The starting design is a 93-residue minibinder that rests its first helix and the following loop against a loop-rich face of its target, a bacterial 3-keto-disaccharide hydrolase domain-containing protein.

Starting binder: MKTLTIKAKDMSQIQWKTEEALRKNGVKGVVIFGVDPSWLLKTKEEFEENMENIAEQILAQLPQVISATPSVDARIENGKIVVDLEMIIEIKE

Target: MKRITFLLLFVSIPFFAHSQTKKLFDGKSLAGWYMDVPDLEADSSLRIPFIIRDGLLVSLGTPQGHLISEAEYDNYTLELDYRFAGEPGNCGILVHASTPRALYGMFPQSIEVQLMHSNAGDFWCIEQNIEVEDMEARRGPKENWGVNGRKERRIKNLTDDSEKPLGEWNHIKITCDADKVTVWLNGDLVNDGFNATATRGKIALQAEGAEVEFKNILLTEL

The two are predicted to dock like this:
């Protein structure tokens, strides 16, 4: 007599693909962020430079300032999509952000990952430092290096032409792993820094002249 | 010999437009440093100093460049300095 064995079919839960990934922007509100906009603080009749439009986070570029995460982060990958919504220009993503208004009464202490048109992926040192290979070729003469004032704070990216054509979406990926900061733009390695002087801090988005649209702002803990 | 004319309204624009124009014309390895942001600059002379620095760097770094001629047209509008910046670059073919 053959016994019928009932196989219990376990319904596999099809998921956890996102259990370690956070949305830093939900398309609906700026919850989890605060603005540091000195001119708006001084004159509340000025426009608010960070808005939500059509599910996008938009930096209007003026008044100048920063949209800063309430939380601090370490050991993560940050990914986002960005594009210029008008005339191309300047914008940036600040990592390891700390003391507000430290440089020129505007920029928090940080490492900036530059988004300026034609220079996306440059580092800018803002009262924090980072090193790269071939530093003199990428930062200029060593006697000019510095992290504040008119010292040389720029570190040139690796590729020059990793940006999509204007109006198309760029995808940027920034990995902060202890004292390393690594940047990919549209799949190309565009900067690879080490010996960062900070290993933890806030994330900030700039309003610095150009209108920039952001979407899909994701943080994955390492 | 090829002549590039770069026009801009601020120091960030002249920097990236100049670097881009040189790269698109086969001049690799272009990096411009030591440029002050426009909102720190209050006089025509401060803009001229930054533009001369750019020109000097281009000539020093890039043997294909025969000349780099900066110019600044500055005026006051509503109590603020407003500039038109130009860099004319001659490069070897």
């Amino acid at each position: 007599m053959k016994r019928i064995t009932f196989l219990l079919l376990f319904v596999s839960i099809p998921f956890f693909a996102h259990s370690q990934t956070k949305k830093l922007f939900d398309g609906k509100s700026l919850a989890g962020w605060y603005m540091d906009v000195p001119d708006l603080e001084a004159d509340s009749s000025l426009r608010i430079p960070f808005i939500i439009r059509d599910g996008l986070l938009v930096s209007l570029g003026t008044p100048q300032g920063h949209l800063i995460s309430e939380a601090e982060y370490d050991n993560y990958t940050l990914e986002l999509d960005y594009r210029f919504a008008g005339e191309p220009g300047n914008c940036g993503i600040l990592v390891h952000a700390s003391t507000p208004r430290a440089l020129y009464g505007m920029f928090p202490q940080s490492i900036e990952v530059q988004l300026m048109h034609s220079n996306a992926g440059d580092f800018w040192c803002i009262e924090q430092n980072i090193e790269v290979e071939d530093m003199e070729a990428r930062r200029g003469p060593k006697e000019n290096w510095g992290v504040n004032g008119r010292k040389e704070r720029r570190i040139k990216n690796l590729t020059d032409d990793s940006e999509k054509p204007l109006g198309e979406w760029n995808h940027i990926k920034i990995t902060c792993d202890a004292d390393k900061v690594t940047v990919w733009l549209n799949g190309d390695l565009v900067n690879d820094g080490f010996n960062a002087t900070a290993t933890r801090g806030k994330i900030a988005l700039q309003a610095e002249g150009a209108e920039v649209e952001f979407k899909n702002i994701l943080l994955t803990e390492l | 010999m090829k002549t590039l004319t770069i026009k801009a309204k601020d120091m960030s624009q002249i920097q990236w437009k100049t670097e881009e124009a040189l790269r698109k014309n086969g001049v690799k390895g272009v990096v411009i440093f030591g440029v002050d942001p426009s909102w720190l600059l209050k006089t025509k002379e401060e803009f001229e100093e930054n533009m001369e620095n750019i020109a000097e760097q281009i000539l020093a770094q890039l043997p294909q460049v025969i000349s780099a001629t900066p110019s600044v047209d500055a005026r006051i509008e509503n109590g603020k300095i407003v500039v038109d910046l130009e860099m004319i670059i001659e490069i070897k073919e």

On the binder's helix, W16 lies against target P88, M116, H117 and S118, while E19 and R23 form salt bridges with target R154 and D160. In the binder's loop, the backbones of I32 and G34 hydrogen-bond to target R154 and E152, and W39 meets the target's Y104 and F107.

All structures and binding effects here are predicted by computation, not measured. Each mutant is made from the best binder so far, called the template, and compared with it.

Is predicted binding weaker or stronger with Q to Y at position 15, W to K at position 16 and E to Y at position 19? Far weaker. No reliable pose emerges. Binder Q15 only grazes the target in the template, so the likelier costs are losing the broad W16 ring and the E19 charge that pairs with target R154.

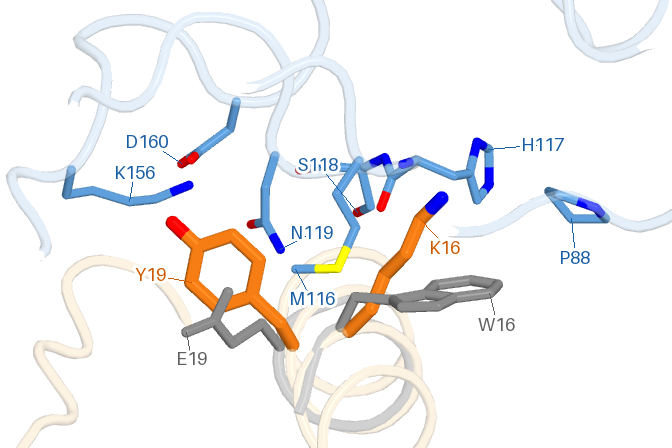
Binder W to K at position 16 and E to Y at position 19, overlaid on the template's pose, with old side chains gray, new ones orange and target residues, including P88, M116 and H117, blue. Dashes in these pictures mark polar contacts in a single prediction; the discussion ignores those that don't recur across predictions.

True or false: with E to L at position 19 and E to N at position 46, the binder is predicted to bind less well than the template? True, by a wide margin. The mutant cannot be placed with confidence. Binder E46 has no lasting target contact, so suspicion falls on position 19, where leucine cannot form a salt bridge to target R154.

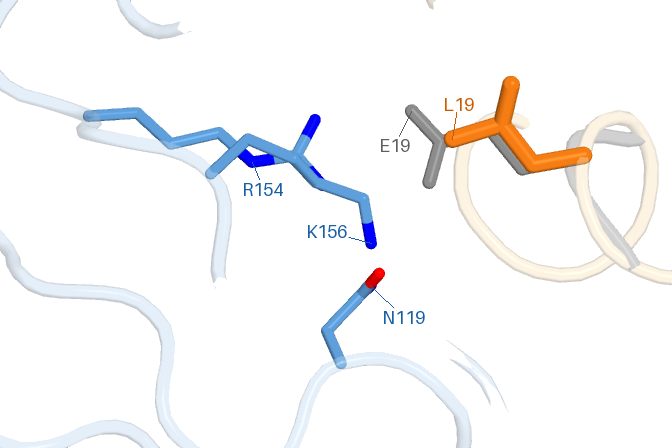
Binder E to L at position 19, overlaid on the template's pose near target N119, R154 and K156.

Quick sanity check on R to Q at position 23 and V to K at position 30: predicted gain, loss, or wash? Loss. Binder R23 bonds to the target's S118 backbone and pairs with its D160, whereas glutamine hardly reaches D160. The new K30 takes over that salt bridge, but binder I32 loses its backbone bond to target R154. Relocating the charge apparently fails to compensate.

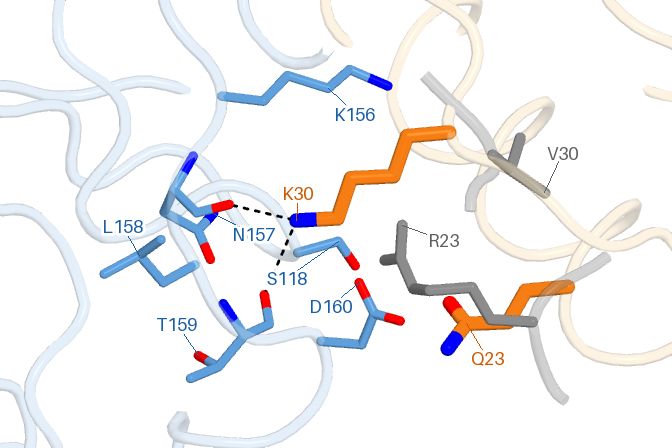
Binder R to Q at position 23 and V to K at position 30, near target S118, K156 and D160.

Do R to K at position 23, W to F at position 39 and N to S at position 53 improve, impair, or maintain predicted binding? They roughly maintain it, and the template stays. Binder K23 hydrogen-bonds to the backbone of target D160 in place of the salt bridge. F39 still meets target Y104 and F107, suggesting that a smaller ring suffices. Position 53 makes no stable contact either way.

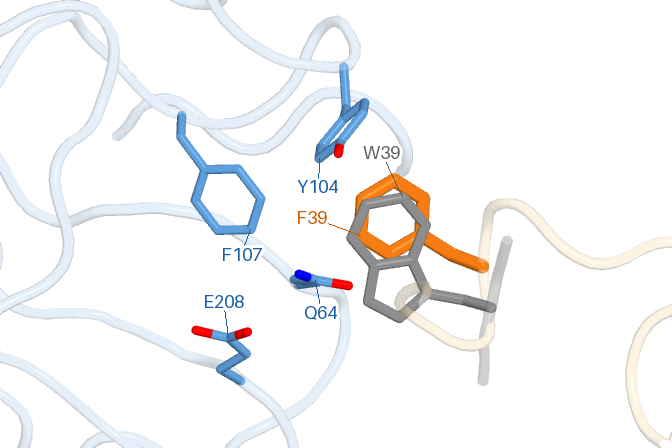
Binder W to F at position 39, beside target Y104 and F107.

Weaker or stronger: the binder with R to I at position 23, W to Y at position 39 and E to W at position 46? Much weaker, by prediction, with no dependable pose. Isoleucine cannot make arginine's polar bonds to target S118 and D160, and tyrosine brings a hydroxyl to the target's aromatic patch. Either could matter, as could the bulky replacement on the binder's second helix.

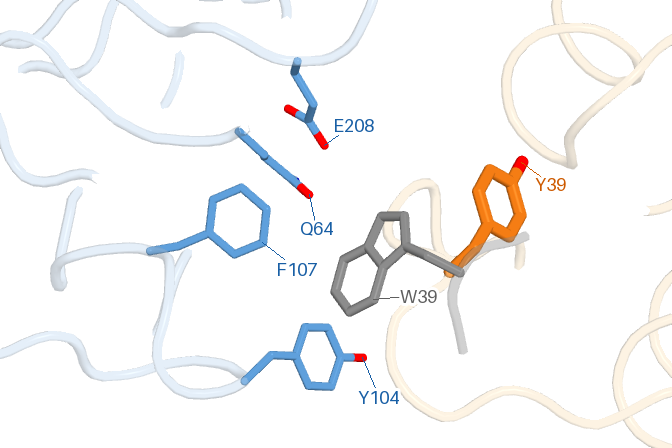
Binder W to Y at position 39, with target Q64, Y104, F107 and E208.

True or false: W to K at position 16 and W to Y at position 39 lower the expected affinity? True, greatly. The binding geometry becomes uncertain. A flexible, charged lysine seems a poor substitute for a flat ring against target P88 and M116, although the tyrosine may share the blame.

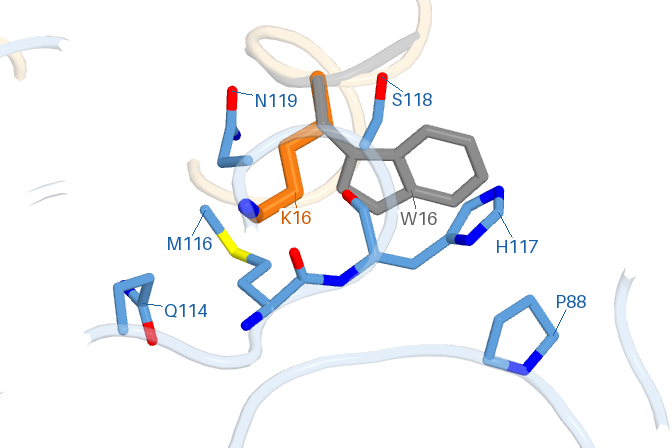
Binder W to K at position 16, overlaid on the template's pose near target P88, M116 and H117.

Gain, loss, or wash for Q to D at position 15 and F to Y at position 33? A large predicted loss, leaving no trustworthy pose. Binder F33 fits among target R138, R139, G140, E152 and R154, where an added hydroxyl may lack room. Aspartate also tends to destabilize helices, so either edit could be responsible.

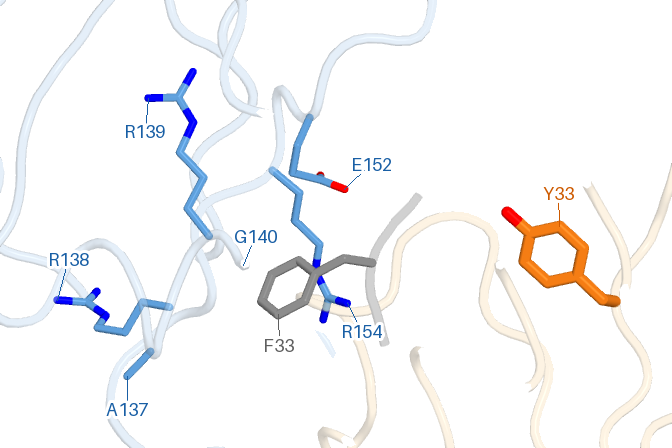
Binder F to Y at position 33, overlaid on the template's pose among target R138, R139, E152 and R154.

Would you expect D to L at position 36 and L to K at position 59 to improve, impair, or maintain binding? They are predicted to improve it, and this mutant becomes the template. Binder L36 still lies against target R150 but gives up aspartate's salt bridge, which therefore seems dispensable. Position 59, on the second helix, stays out of steady contact. The contacts alone do not explain the gain.

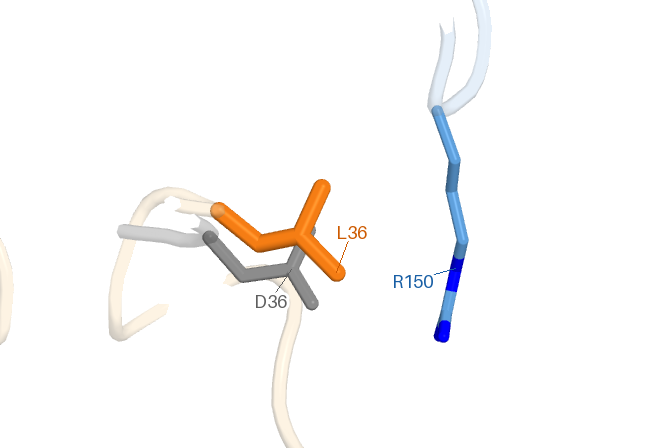
Binder D to L at position 36, beside target R150.

Is the binder weaker or stronger with E to W at position 19 and G to Y at position 34? Modelled binding is far weaker, and no pose is convincing. Tryptophan removes the charge facing target R154. Replacing glycine with a large ring may also distort the stretch of binder backbone that bonds to target E152.

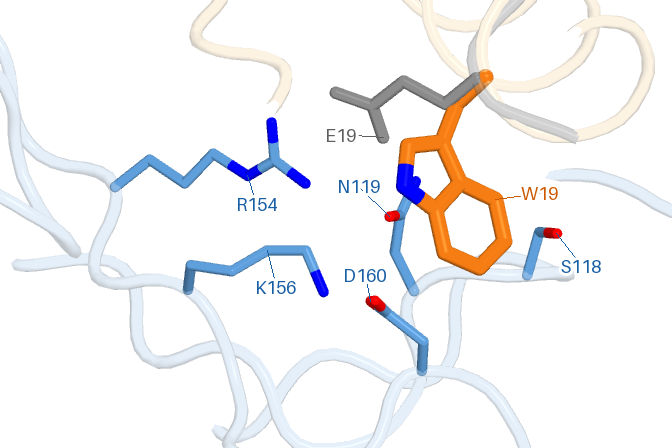
Binder E to W at position 19, overlaid on the template's pose near target N119, R154 and K156.

True or false: with E to M at position 20, L to M at position 40 and K to Y at position 80, predicted binding falls below the template's? True, far below. Binder M20 cannot keep glutamate's hydrogen bond to target H117, M40 loses leucine's contact with target Y104, and W39 parts from target F107. Position 80 loses only a glancing contact, so the helix and loop changes are the likelier causes.

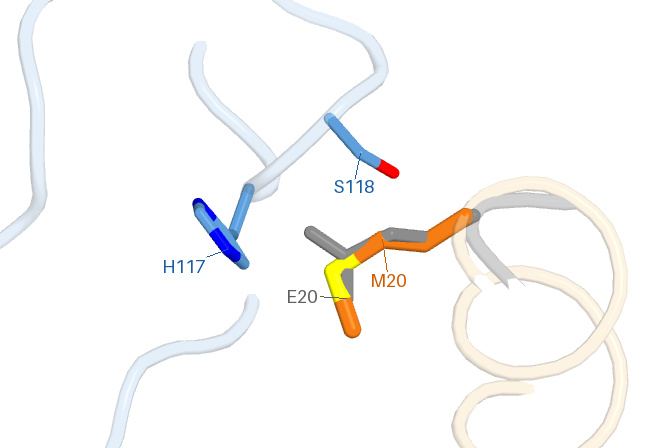
Binder E to M at position 20, beside target H117 and S118.

Quick check on F to Q at position 33, L to P at position 36 and W to F at position 39: gain, loss, or wash? A large predicted gain, and all three edits enter the template. Where binder F33 offers only packing, Q33 hydrogen-bonds to the backbone of target R139, R153 and R154. P36 lets go of target R150, F39 adds target M106 to its neighbors, and binder Q15 gains a bond to target N119. Glutamine's fit to this polar site is a plausible driver, but no mutant isolates it.

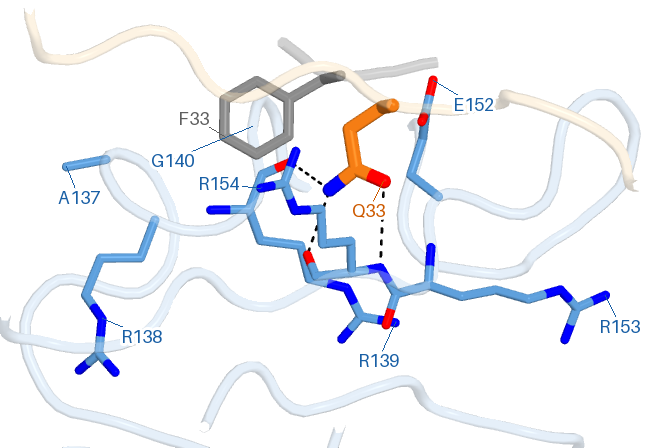
Binder F to Q at position 33, among target R139, E152, R153 and R154.

Do E to D at position 19, E to M at position 20 and P to N at position 37 improve, impair, or maintain binding? They are predicted to impair it severely. The shorter binder D19 keeps a bond to target N119 but loses the R154 salt bridge, suggesting that reach matters alongside charge. M20 trades a bond to target H117 for contact with P88. N37 leaves target Y104 for F107 and E208, evidently without making up the difference.

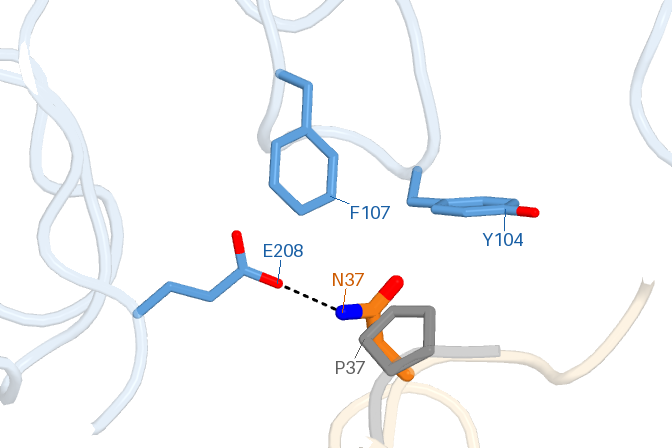
Binder P to N at position 37, with target Y104, F107 and E208.

Weaker or stronger: the binder with V to Q at position 31 and Q to E at position 33? Far weaker in the prediction. Binder E33 gains a bond to target N144 but loses glutamine's bonds to the target backbone and sits near the negative target E152, which probably repels it. Position 31 also loses contact with target R138, and binder I32 no longer bonds to target R154.

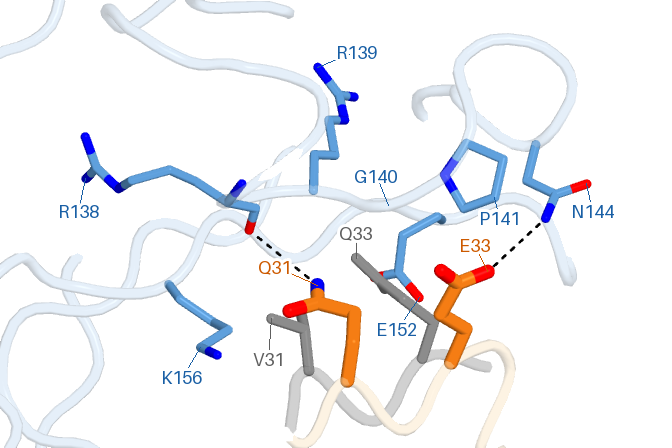
Binder V to Q at position 31 and Q to E at position 33, near target R138, N144, E152 and K156.

True or false: Q to N at position 15 and I to Q at position 32 reduce computed binding? True, sharply. Binder N15, shorter than glutamine, loses the hydrogen bond to target N119. Q32 loses the backbone bond to target R154, perhaps because a branched, nonpolar side chain helps hold that part of the loop in place.

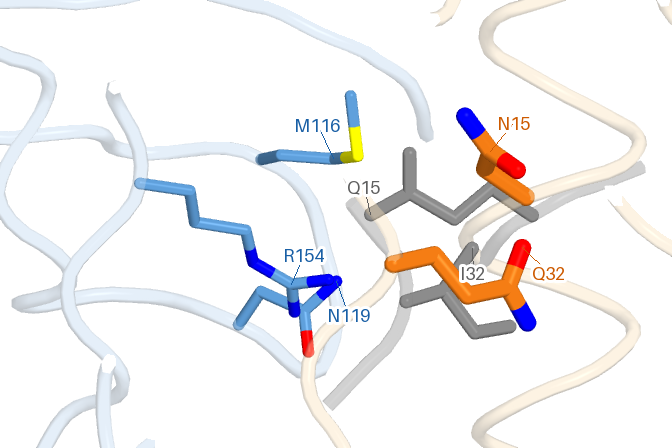
Binder Q to N at position 15 and I to Q at position 32, near target M116, N119 and R154.

Gain, loss, or wash with V to I at position 30, I to V at position 32 and F to N at position 39? A predicted loss. Binder position 30 still just brushes target K156, and V32 preserves the backbone bond to target R154. The small, polar N39 gives up the ring's packing against target Y104, M106 and F107, making it the leading suspect, though binder Q15 and E20 also lose their hydrogen bonds.

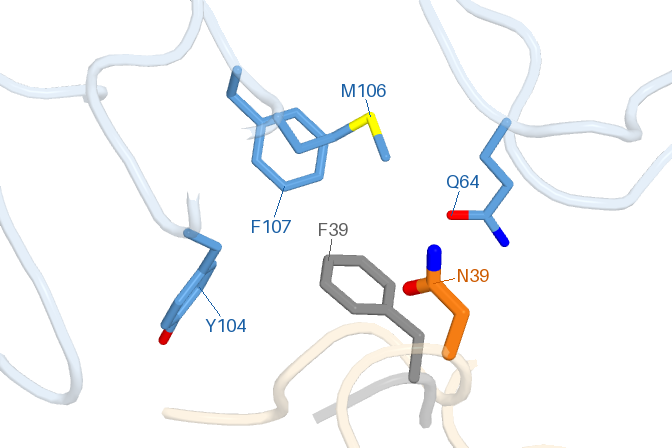
Binder F to N at position 39, with target Q64, Y104, M106 and F107.

Would E to M at position 19 and F to Y at position 39 improve, impair, or maintain binding? They are expected to impair it badly, and the mutant has no well-defined pose. Methionine cannot reproduce glutamate's links to target N119 and R154. Every mutant carrying Y39 fares poorly, but always alongside another interface edit, so harm from the hydroxyl remains unproven.

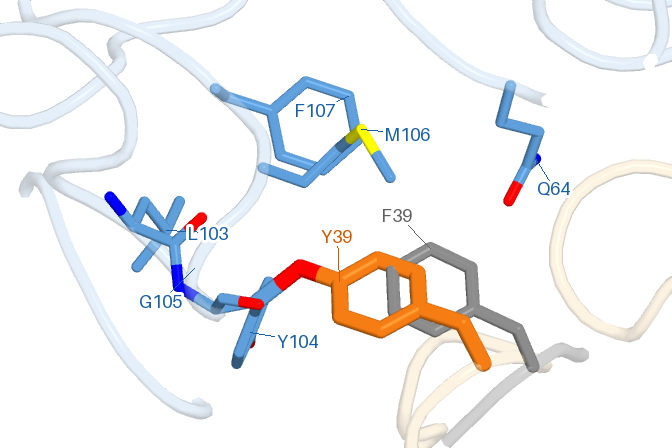
Binder F to Y at position 39, beside target Y104, M106 and F107.

Is predicted binding weaker or stronger with E to Q at position 19, V to K at position 30 and Q to H at position 57? Much weaker. Binder Q19 keeps the bond to target N119 but lacks the charge to pair with R154, again hinting that this salt bridge matters. K30 bonds to the target's S118 backbone while R23 ceases to, and binder S12 and Q15 lose their hydrogen bonds. Position 57 makes no lasting contact.

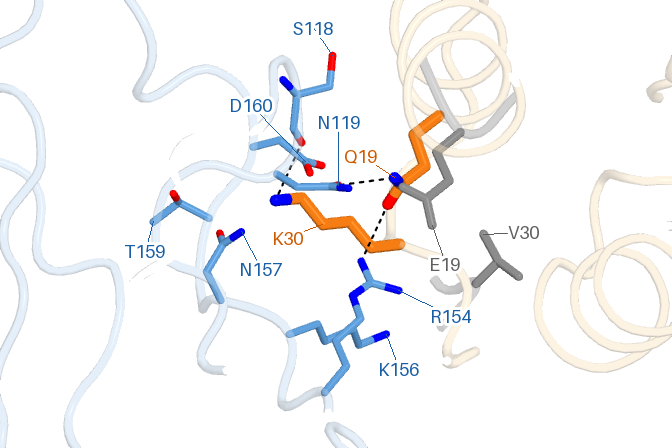
Binder E to Q at position 19 and V to K at position 30, near target S118, N119 and R154.

True or false: with Q to K at position 33 and L to G at position 40, the binder is predicted to bind less well than the template? True, far less well, and its placement is uncertain. Lysine replaces a neutral hydrogen-bonding amide with a positive charge near target arginines, while glycine removes the side chain that rests on target Y104. Both could contribute.

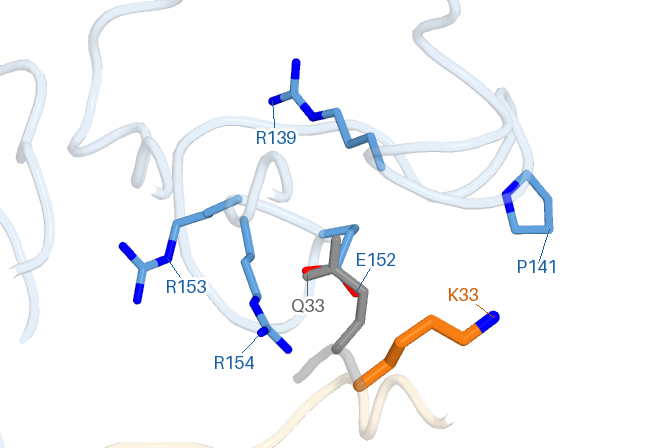
Binder Q to K at position 33, with target R139, E152, R153 and R154.

The best design overall carries F to Q at position 33, D to P at position 36 (by way of leucine), W to F at position 39 and L to K at position 59. It is predicted to bind far better than the start, with a confidently modelled interface.

Its sequence: MKTLTIKAKDMSQIQWKTEEALRKNGVKGVVIQGVPPSFLLKTKEEFEENMENIAEQIKAQLPQVISATPSVDARIENGKIVVDLEMIIEIKE

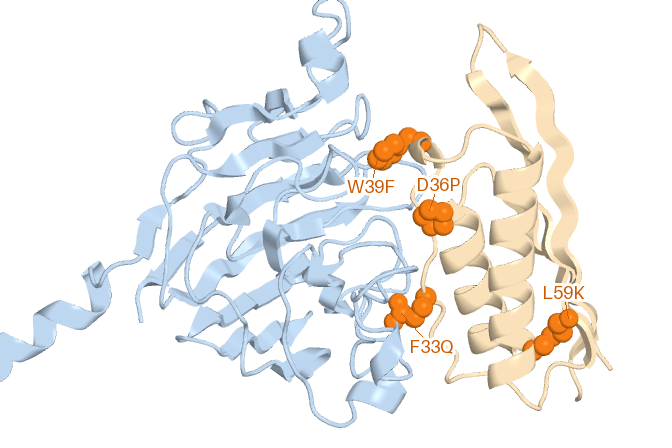
The whole final complex, with the target pale blue, the binder pale orange and side chains that differ from the start as orange spheres.

Against this target, the predictions favor a binder helix with a large aromatic ring at position 16, covering target P88, M116 and H117, and glutamate at position 19, with both the length and the charge to engage target R154. Binder S12, Q15, E20 and R23 add hydrogen bonds to target N90, N119, H117 and S118, respectively, and lysine appears tolerable at position 23.

In the binder's loop, they favor a branched nonpolar residue at position 32 with its backbone bonded to target R154, and a neutral glutamine at position 33 to bond to the target backbone. Phenylalanine at position 39, flanked by P37 and L40, suits the patch formed by target Y104, M106 and F107. A salt bridge from position 36 seems unnecessary.

Because the edits come in groups, the warnings are inferences. The predictions argue against shortening or neutralizing binder E19, replacing E20 with methionine, putting a charge at position 16 or 33, and stripping nonpolar bulk from positions 39 and 40.